Fitting a minibinder to the helical face of ParE4

The binder covered a patch of the toxin ParE4 formed by two helices and a loop near the start of the chain. This surface mixed hydrophobic side chains with several acidic ones and a histidine. The 71-residue minibinder met it mostly with its third helix, helped by its second helix and the loop between them.

Target sequence: MSFKLSAEAEEDIIAIAEQGVRVFGAGQAKRYHDELFALFDLIAVNPCIARERDEIDPPVRIHPFKAHLVVYRIEDDETIFVQPCC

Starting binder: DENMSDEELKRFFRRRFDEVVRKLLEKGKISEAEARRAERIFQTILSMPRRSMRAAYKANMIYLLALLNEN

A model of the two together, with the target as the first chain:
Amino acid sequence: MSFKLSAEAEEDIIAIAEQGVRVFGAGQAKRYHDELFALFDLIAVNPCIARERDEIDPPVRIHPFKAHLVVYRIEDDETIFVQPCC
Amino acid sequence: DENMSDEELKRFFRRRFDEVVRKLLEKGKISEAEARRAERIFQTILSMPRRSMRAAYKANMIYLLALLNEN
Repeated sequence: MSFKLSAEAEEDIIAIAEQGVRVFGAGQAKRYHDELFALFDLIAVNPCIARERDEIDPPVRIHPFKAHLVVYRIEDDETIFVQPCC
Repeated sequence: DENMSDEELKRFFRRRFDEVVRKLLEKGKISEAEARRAERIFQTILSMPRRSMRAAYKANMIYLLALLNEN
């Protein structure tokens, strides 16, 4: 199972890195980054770990991560489409 | 970078990543265990489609370079 980031998620991850280093210092920011990517791997292995939220249109799955939400969906080719947001 | 093949881009990323991790180890900024974790994250990055791979690589290097430059 692989995963793909949306264009917005790509921009968010870079912004999180820049802000995290500036506000919290490199060490703490790197730990946050490492844990976030470990969660991406967990979702790739267990895509149904979060329930599908039908109340949202189009439906998505949401897994909380500290100060952020990892929003994703399962594509037909089993690619995880990650959309981190505030 | 836009003219590079995916394999050329991955080789460039591999060289830069290895160089930064080596420096971090030499300066005692990370442990061997932390270097192994960094390698796992790097492998995940390389598994992504090109555009996502570039973004994730950039974010990852921001953290590693910042760590390298701390006093």

All structures and effects described here came from computation, and none was measured in an experiment. In each round, a script mutated the parent, meaning the best design so far.

Round 1 tried N60->L in the binder's third helix, where the asparagine made a hydrogen bond to target H33. On a quick look at the prediction, the mutation seemed to hurt binding, and it was dropped. The variant could not be placed reliably on the target, but leucine's inability to form that bond was a plausible cause.

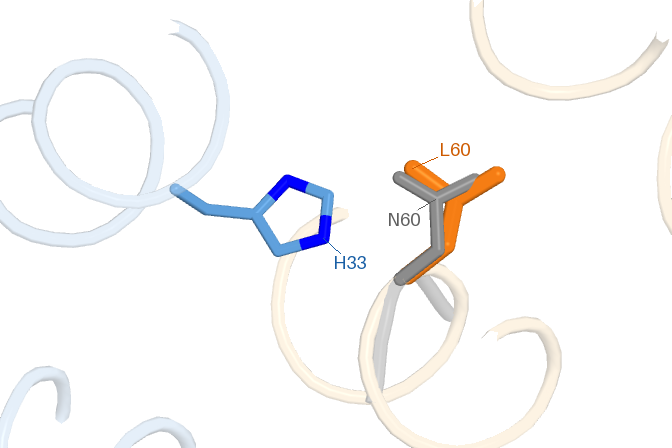
N60->L beside target H33, with the old side chain in gray, the new one in orange and the target in blue. Dashes in these pictures mark polar contacts in a single prediction; only those that persist from model to model count as bonds in the text.

Round 2 made P49->W in the binder's connecting loop, where proline rested against target K4. Predicted binding fell, so the parent stayed. The bound arrangement was uncertain, though proline's rigidity may have helped shape the loop.

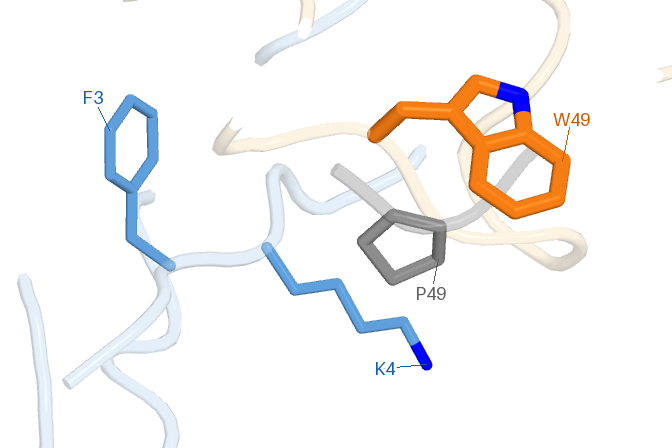
P49->W laid onto the parent's pose, near target F3 and K4.

Round 3 tested N60->A, again replacing the partner of target H33. This was predicted to be highly detrimental and was discarded. No dependable structure emerged, but alanine would give up both the hydrogen bond and much of the side chain's volume.

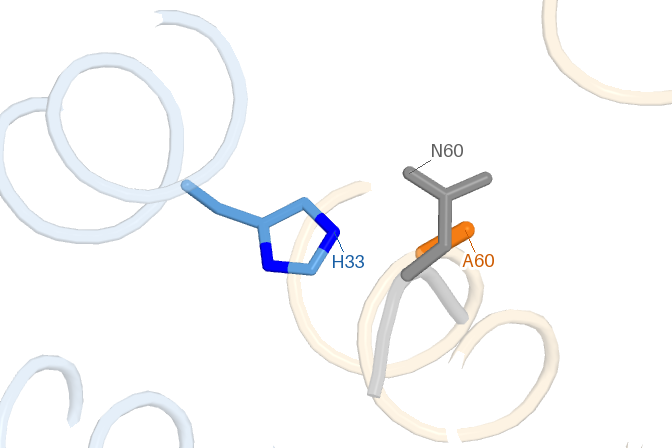
N60->A beside target H33.

Round 4 combined S52->H/A59->W in the third helix. The serine hydrogen-bonded to target E10 and the backbone of target L5, while the alanine sat against target I13 and I14. The calculation placed the pair far below the parent. Either larger residue might have crowded the interface, but with two changes and no trustworthy pose, neither could be singled out.

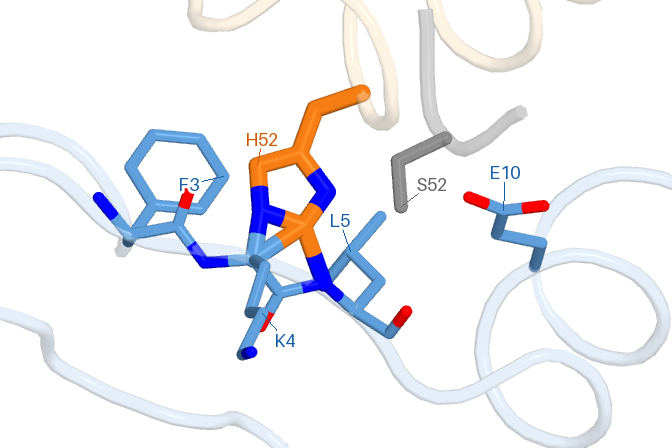
S52->H among target F3, K4, L5 and E10.

Round 5 paired S52->K/N60->H, changing the residues that hydrogen-bonded to target L5, E10 and H33. With both in place, the binder was expected to hold much more loosely, and the pair was rejected. Its position was unresolved, so disruption of those short polar links remained only a likely explanation.

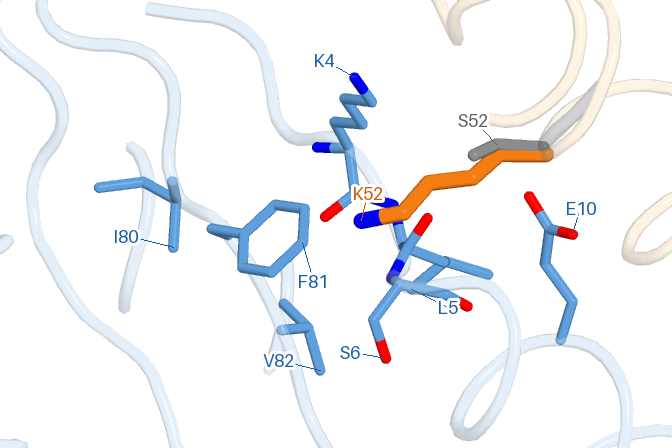
S52->K laid onto the parent's pose, with nearby target residues including K4, L5, S6 and E10.

Round 6 introduced F17->H in the binder's first helix, at a position with no lasting target contact. Predicted affinity went up sharply, and this became the parent. Histidine made no lasting contact either. Elsewhere, binder A66 gained contact with target A26 and binder A56 lost contact with target F37, small shifts that did not explain so large a gain.

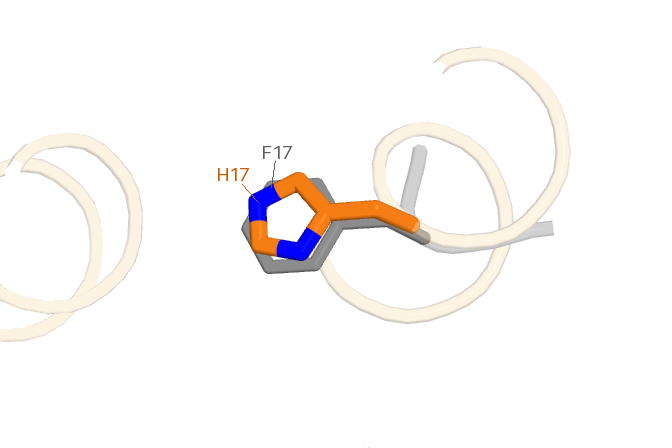
F17->H, with no target residue close enough to be drawn.

Round 7 tried T44->V in the second helix, where threonine now touched target F3 and F37. At a glance, the prediction looked neutral, and threonine stayed. The similarly sized valine retained only the F37 contact, suggesting that the hydroxyl contributed little in this parent.

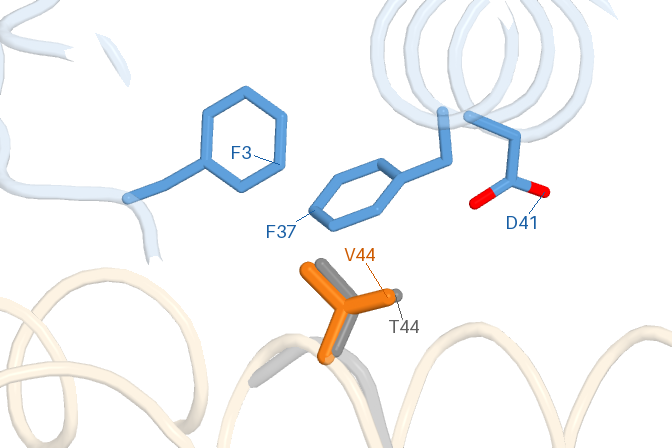
T44->V near target F3, F37 and D41.

Round 8 made A56->L in the third helix, where alanine no longer touched the target consistently. Modelled binding stayed about level, so the parent was unchanged. Leucine reached a hydrophobic cluster of target L5, I13 and F37, a reasonable chemical match that brought no clear benefit here.

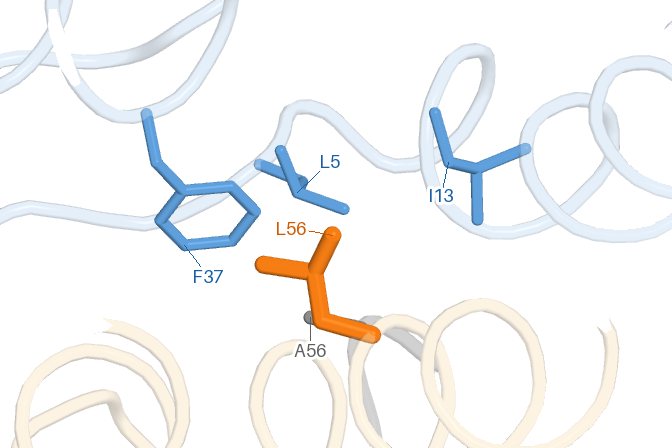
A56->L with target L5, I13 and F37.

Round 9 tested I62->V, shortening a third-helix side chain that lay against target A17 and E18. The change was predicted to be roughly neutral and was not kept. Valine touched the same two residues, so the extra carbon was apparently dispensable.

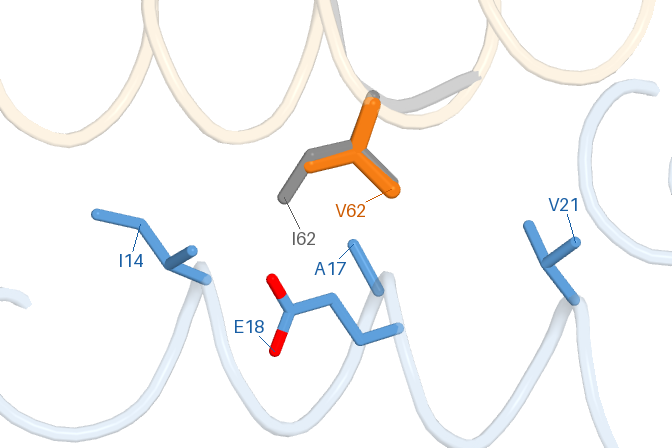
I62->V near target I14, A17, E18 and V21.

Round 10 introduced K58->L in the third helix, where lysine leaned on target I14. The variant's computed standing was far below the parent's, and it was discarded. Leucine kept that contact and also reached target H33, on the other helix. This might reflect a shift in how the binder sat, though the contacts alone did not account for the loss.

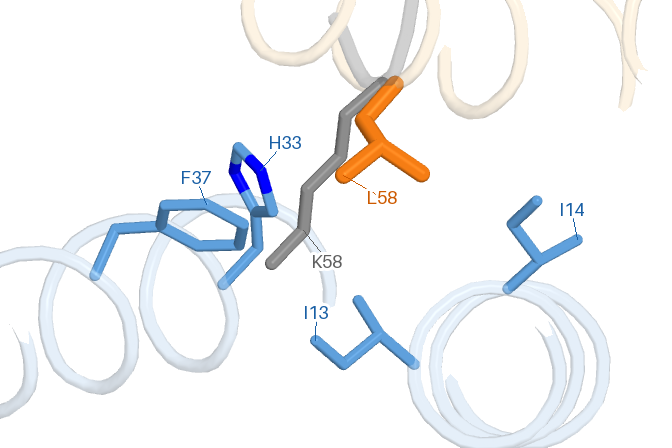
K58->L with the old binder laid onto the new pose, near target I13, I14, H33 and F37.

Round 11 tried Y63->V in the third helix, where tyrosine spanned target A17, V21, A29, K30 and H33. With valine there, the binder was predicted to hold more tightly, and it became the parent, carrying H17 along. Valine kept all those contacts except V21. Binder A56 regained target F37, while binder T44 traded F37 for a hydrogen bond to target D41. A smaller hydrophobic residue may have let the binder settle better across the two helices.

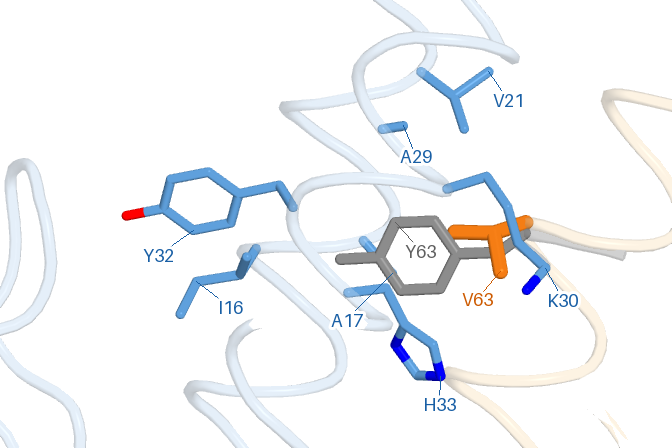
Y63->V with surrounding target residues, including A17, V21, A29, K30 and H33.

Round 12 combined I41->L/A56->L. The isoleucine, in the second helix, touched target D34 and F37, and the alanine also touched F37. Predicted affinity rose, and both mutations were carried forward. Binder L41 kept the same partners, while L56 reached target L5, I13 and F37. Binder R37, T44 and P49 lost contacts with target D34, D41 and K4, respectively. Fuller hydrophobic packing may have outweighed those losses, but A56->L alone had been neutral in an earlier parent, so neither mutation could take sole credit.

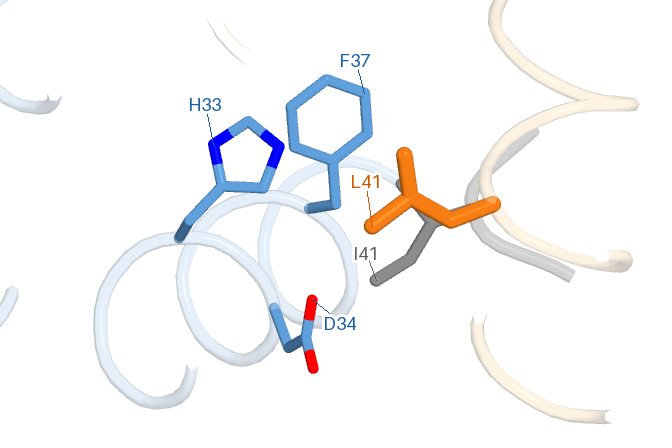
I41->L near target H33, D34 and F37.

Round 13 made A55->R in the third helix, where alanine touched target E10. A quick reading of the prediction suggested little change in binding, and alanine stayed. Arginine formed a salt bridge with E10 and reached target I14. However, binder R51 and S52 each lost an interaction with E10, and L41 lost target D34, so the gains and losses may have cancelled.

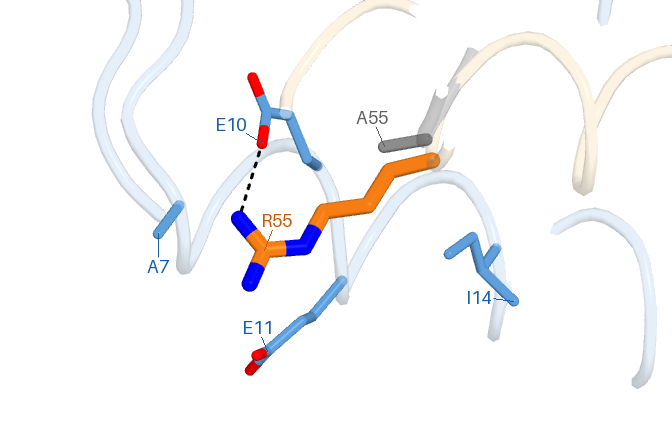
A55->R near target A7, E10, E11 and I14.

Round 14 paired T44->F/A66->V. The threonine touched target F3, and the alanine, late in the third helix, touched target V21 and A26. Computed binding dropped steeply, and neither was kept. Phenylalanine added target F40 and valine kept alanine's partners, while binder V63 lost target A29. Extra bulk at either site could have disturbed the fit.

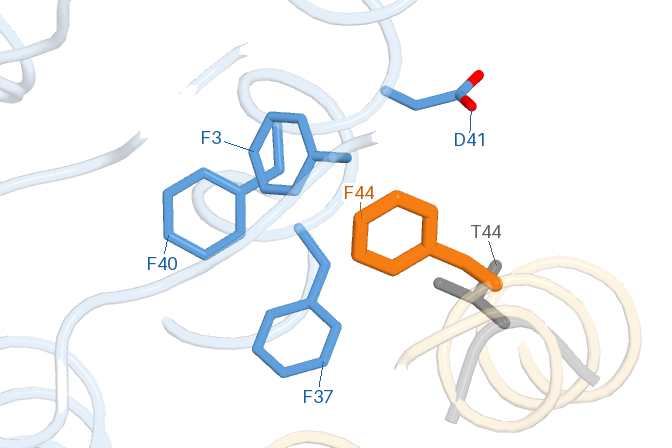
T44->F among target F3, F37, F40 and D41.

Round 15 tested A55->N/L64->D, at third-helix positions touching target E10 and K30, respectively. Together they were predicted to be about neutral, leaving the parent in place. Asparagine hydrogen-bonded to E10 and touched target I14, and aspartate formed a salt bridge with K30. Binder L56 also reached E10, but the same neighboring contacts disappeared as in round 13, perhaps offsetting the new polar pairs.

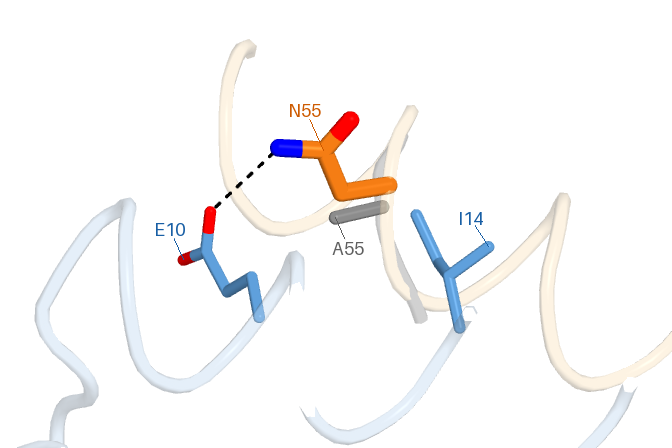
A55->N beside target E10 and I14.

Round 16 tried N60->Y, where asparagine still hydrogen-bonded to target H33. The prediction put it below the parent, and it was dropped. Tyrosine lay against the histidine without making the bond. Together with the leucine and alanine results, this suggested that the position needed a well-placed polar group.

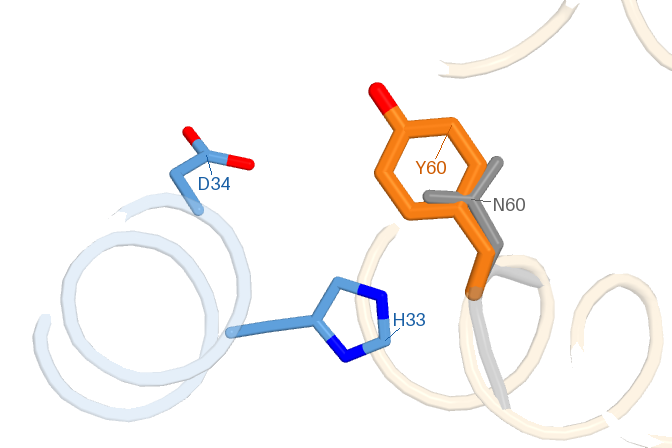
N60->Y near target H33 and D34.

Round 17 introduced I62->R, replacing the isoleucine against target A17 and E18. The resulting binder was expected to hold about as before and was not adopted. Arginine made a salt bridge with E18 and touched target V21 but left A17, apparently an even trade at a tolerant position.

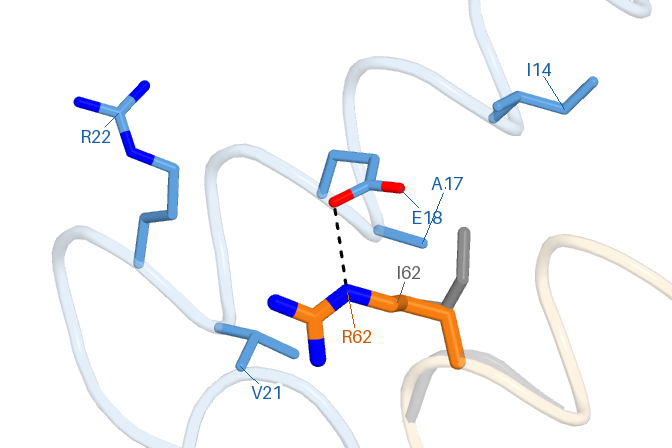
I62->R near target I14, A17, E18, V21 and R22.

Round 18 combined A55->V/L56->F. The alanine touched target E10, and the leucine sat against target L5, I13 and F37. Predicted affinity went down sharply, so the parent stood. Valine added target L5, I13 and I14, and phenylalanine added target F3 and F40. Meanwhile, binder T44 lost F3, binder M48 moved from L5 to F37, and binder S52 lost its backbone hydrogen bond to E10. The larger pair may have gained its contacts by displacing its neighbors.

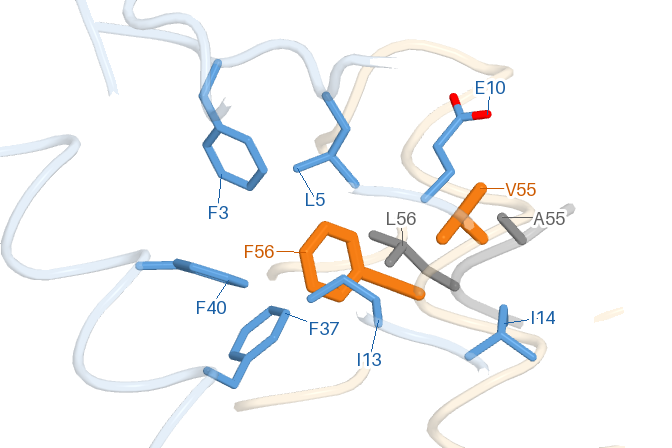
A55->V/L56->F among target F3, L5, E10, I13, I14, F37 and F40.

The best design overall came from round 12. It carried F17->H/I41->L/A56->L/Y63->V and was predicted to bind far better than the starting design, with a confidently modelled interface.

Final binder: DENMSDEELKRFFRRRHDEVVRKLLEKGKISEAEARRAERLFQTILSMPRRSMRALYKANMIVLLALLNEN

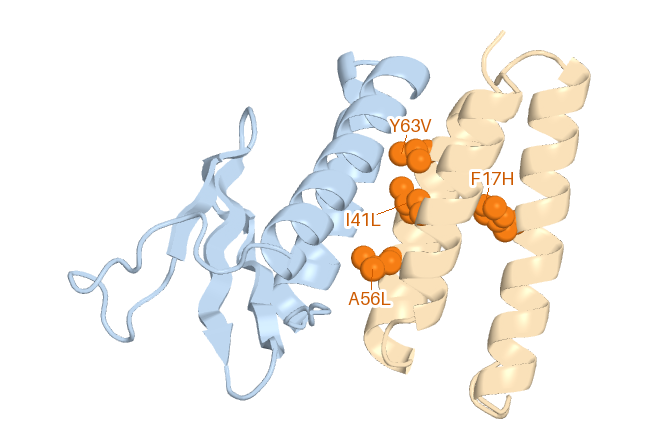
The final complex, with the target in pale blue, the binder in pale orange and the side chains that differ from the start as orange spheres.

Against this face of ParE4, the predictions favored moderately sized hydrophobic side chains. Binder L41 and L56 together covered target F37, with L56 extending to target L5 and I13, and valine suited binder position 63 better than tyrosine. They also favored keeping short polar residues, most clearly binder N60 for target H33 and, on the evidence of double mutants only, binder S52 for target E10. Lysine was strongly preferred to leucine at binder position 58, as was histidine to phenylalanine at 17, although the contacts explained neither preference.

Binder position 62 tolerated both valine and arginine, and new salt bridges from positions 55, 62 or 64 brought no clear predicted gain. The changes to avoid were replacing N60 or P49 with the residues tried, and enlarging the binder pairs 52 and 59, 44 and 66, or 55 and 56 beyond their final sizes. The predictions favored a compact fit that preserved the hydrogen bonds to target E10 and H33, even when bulkier side chains touched more of the target.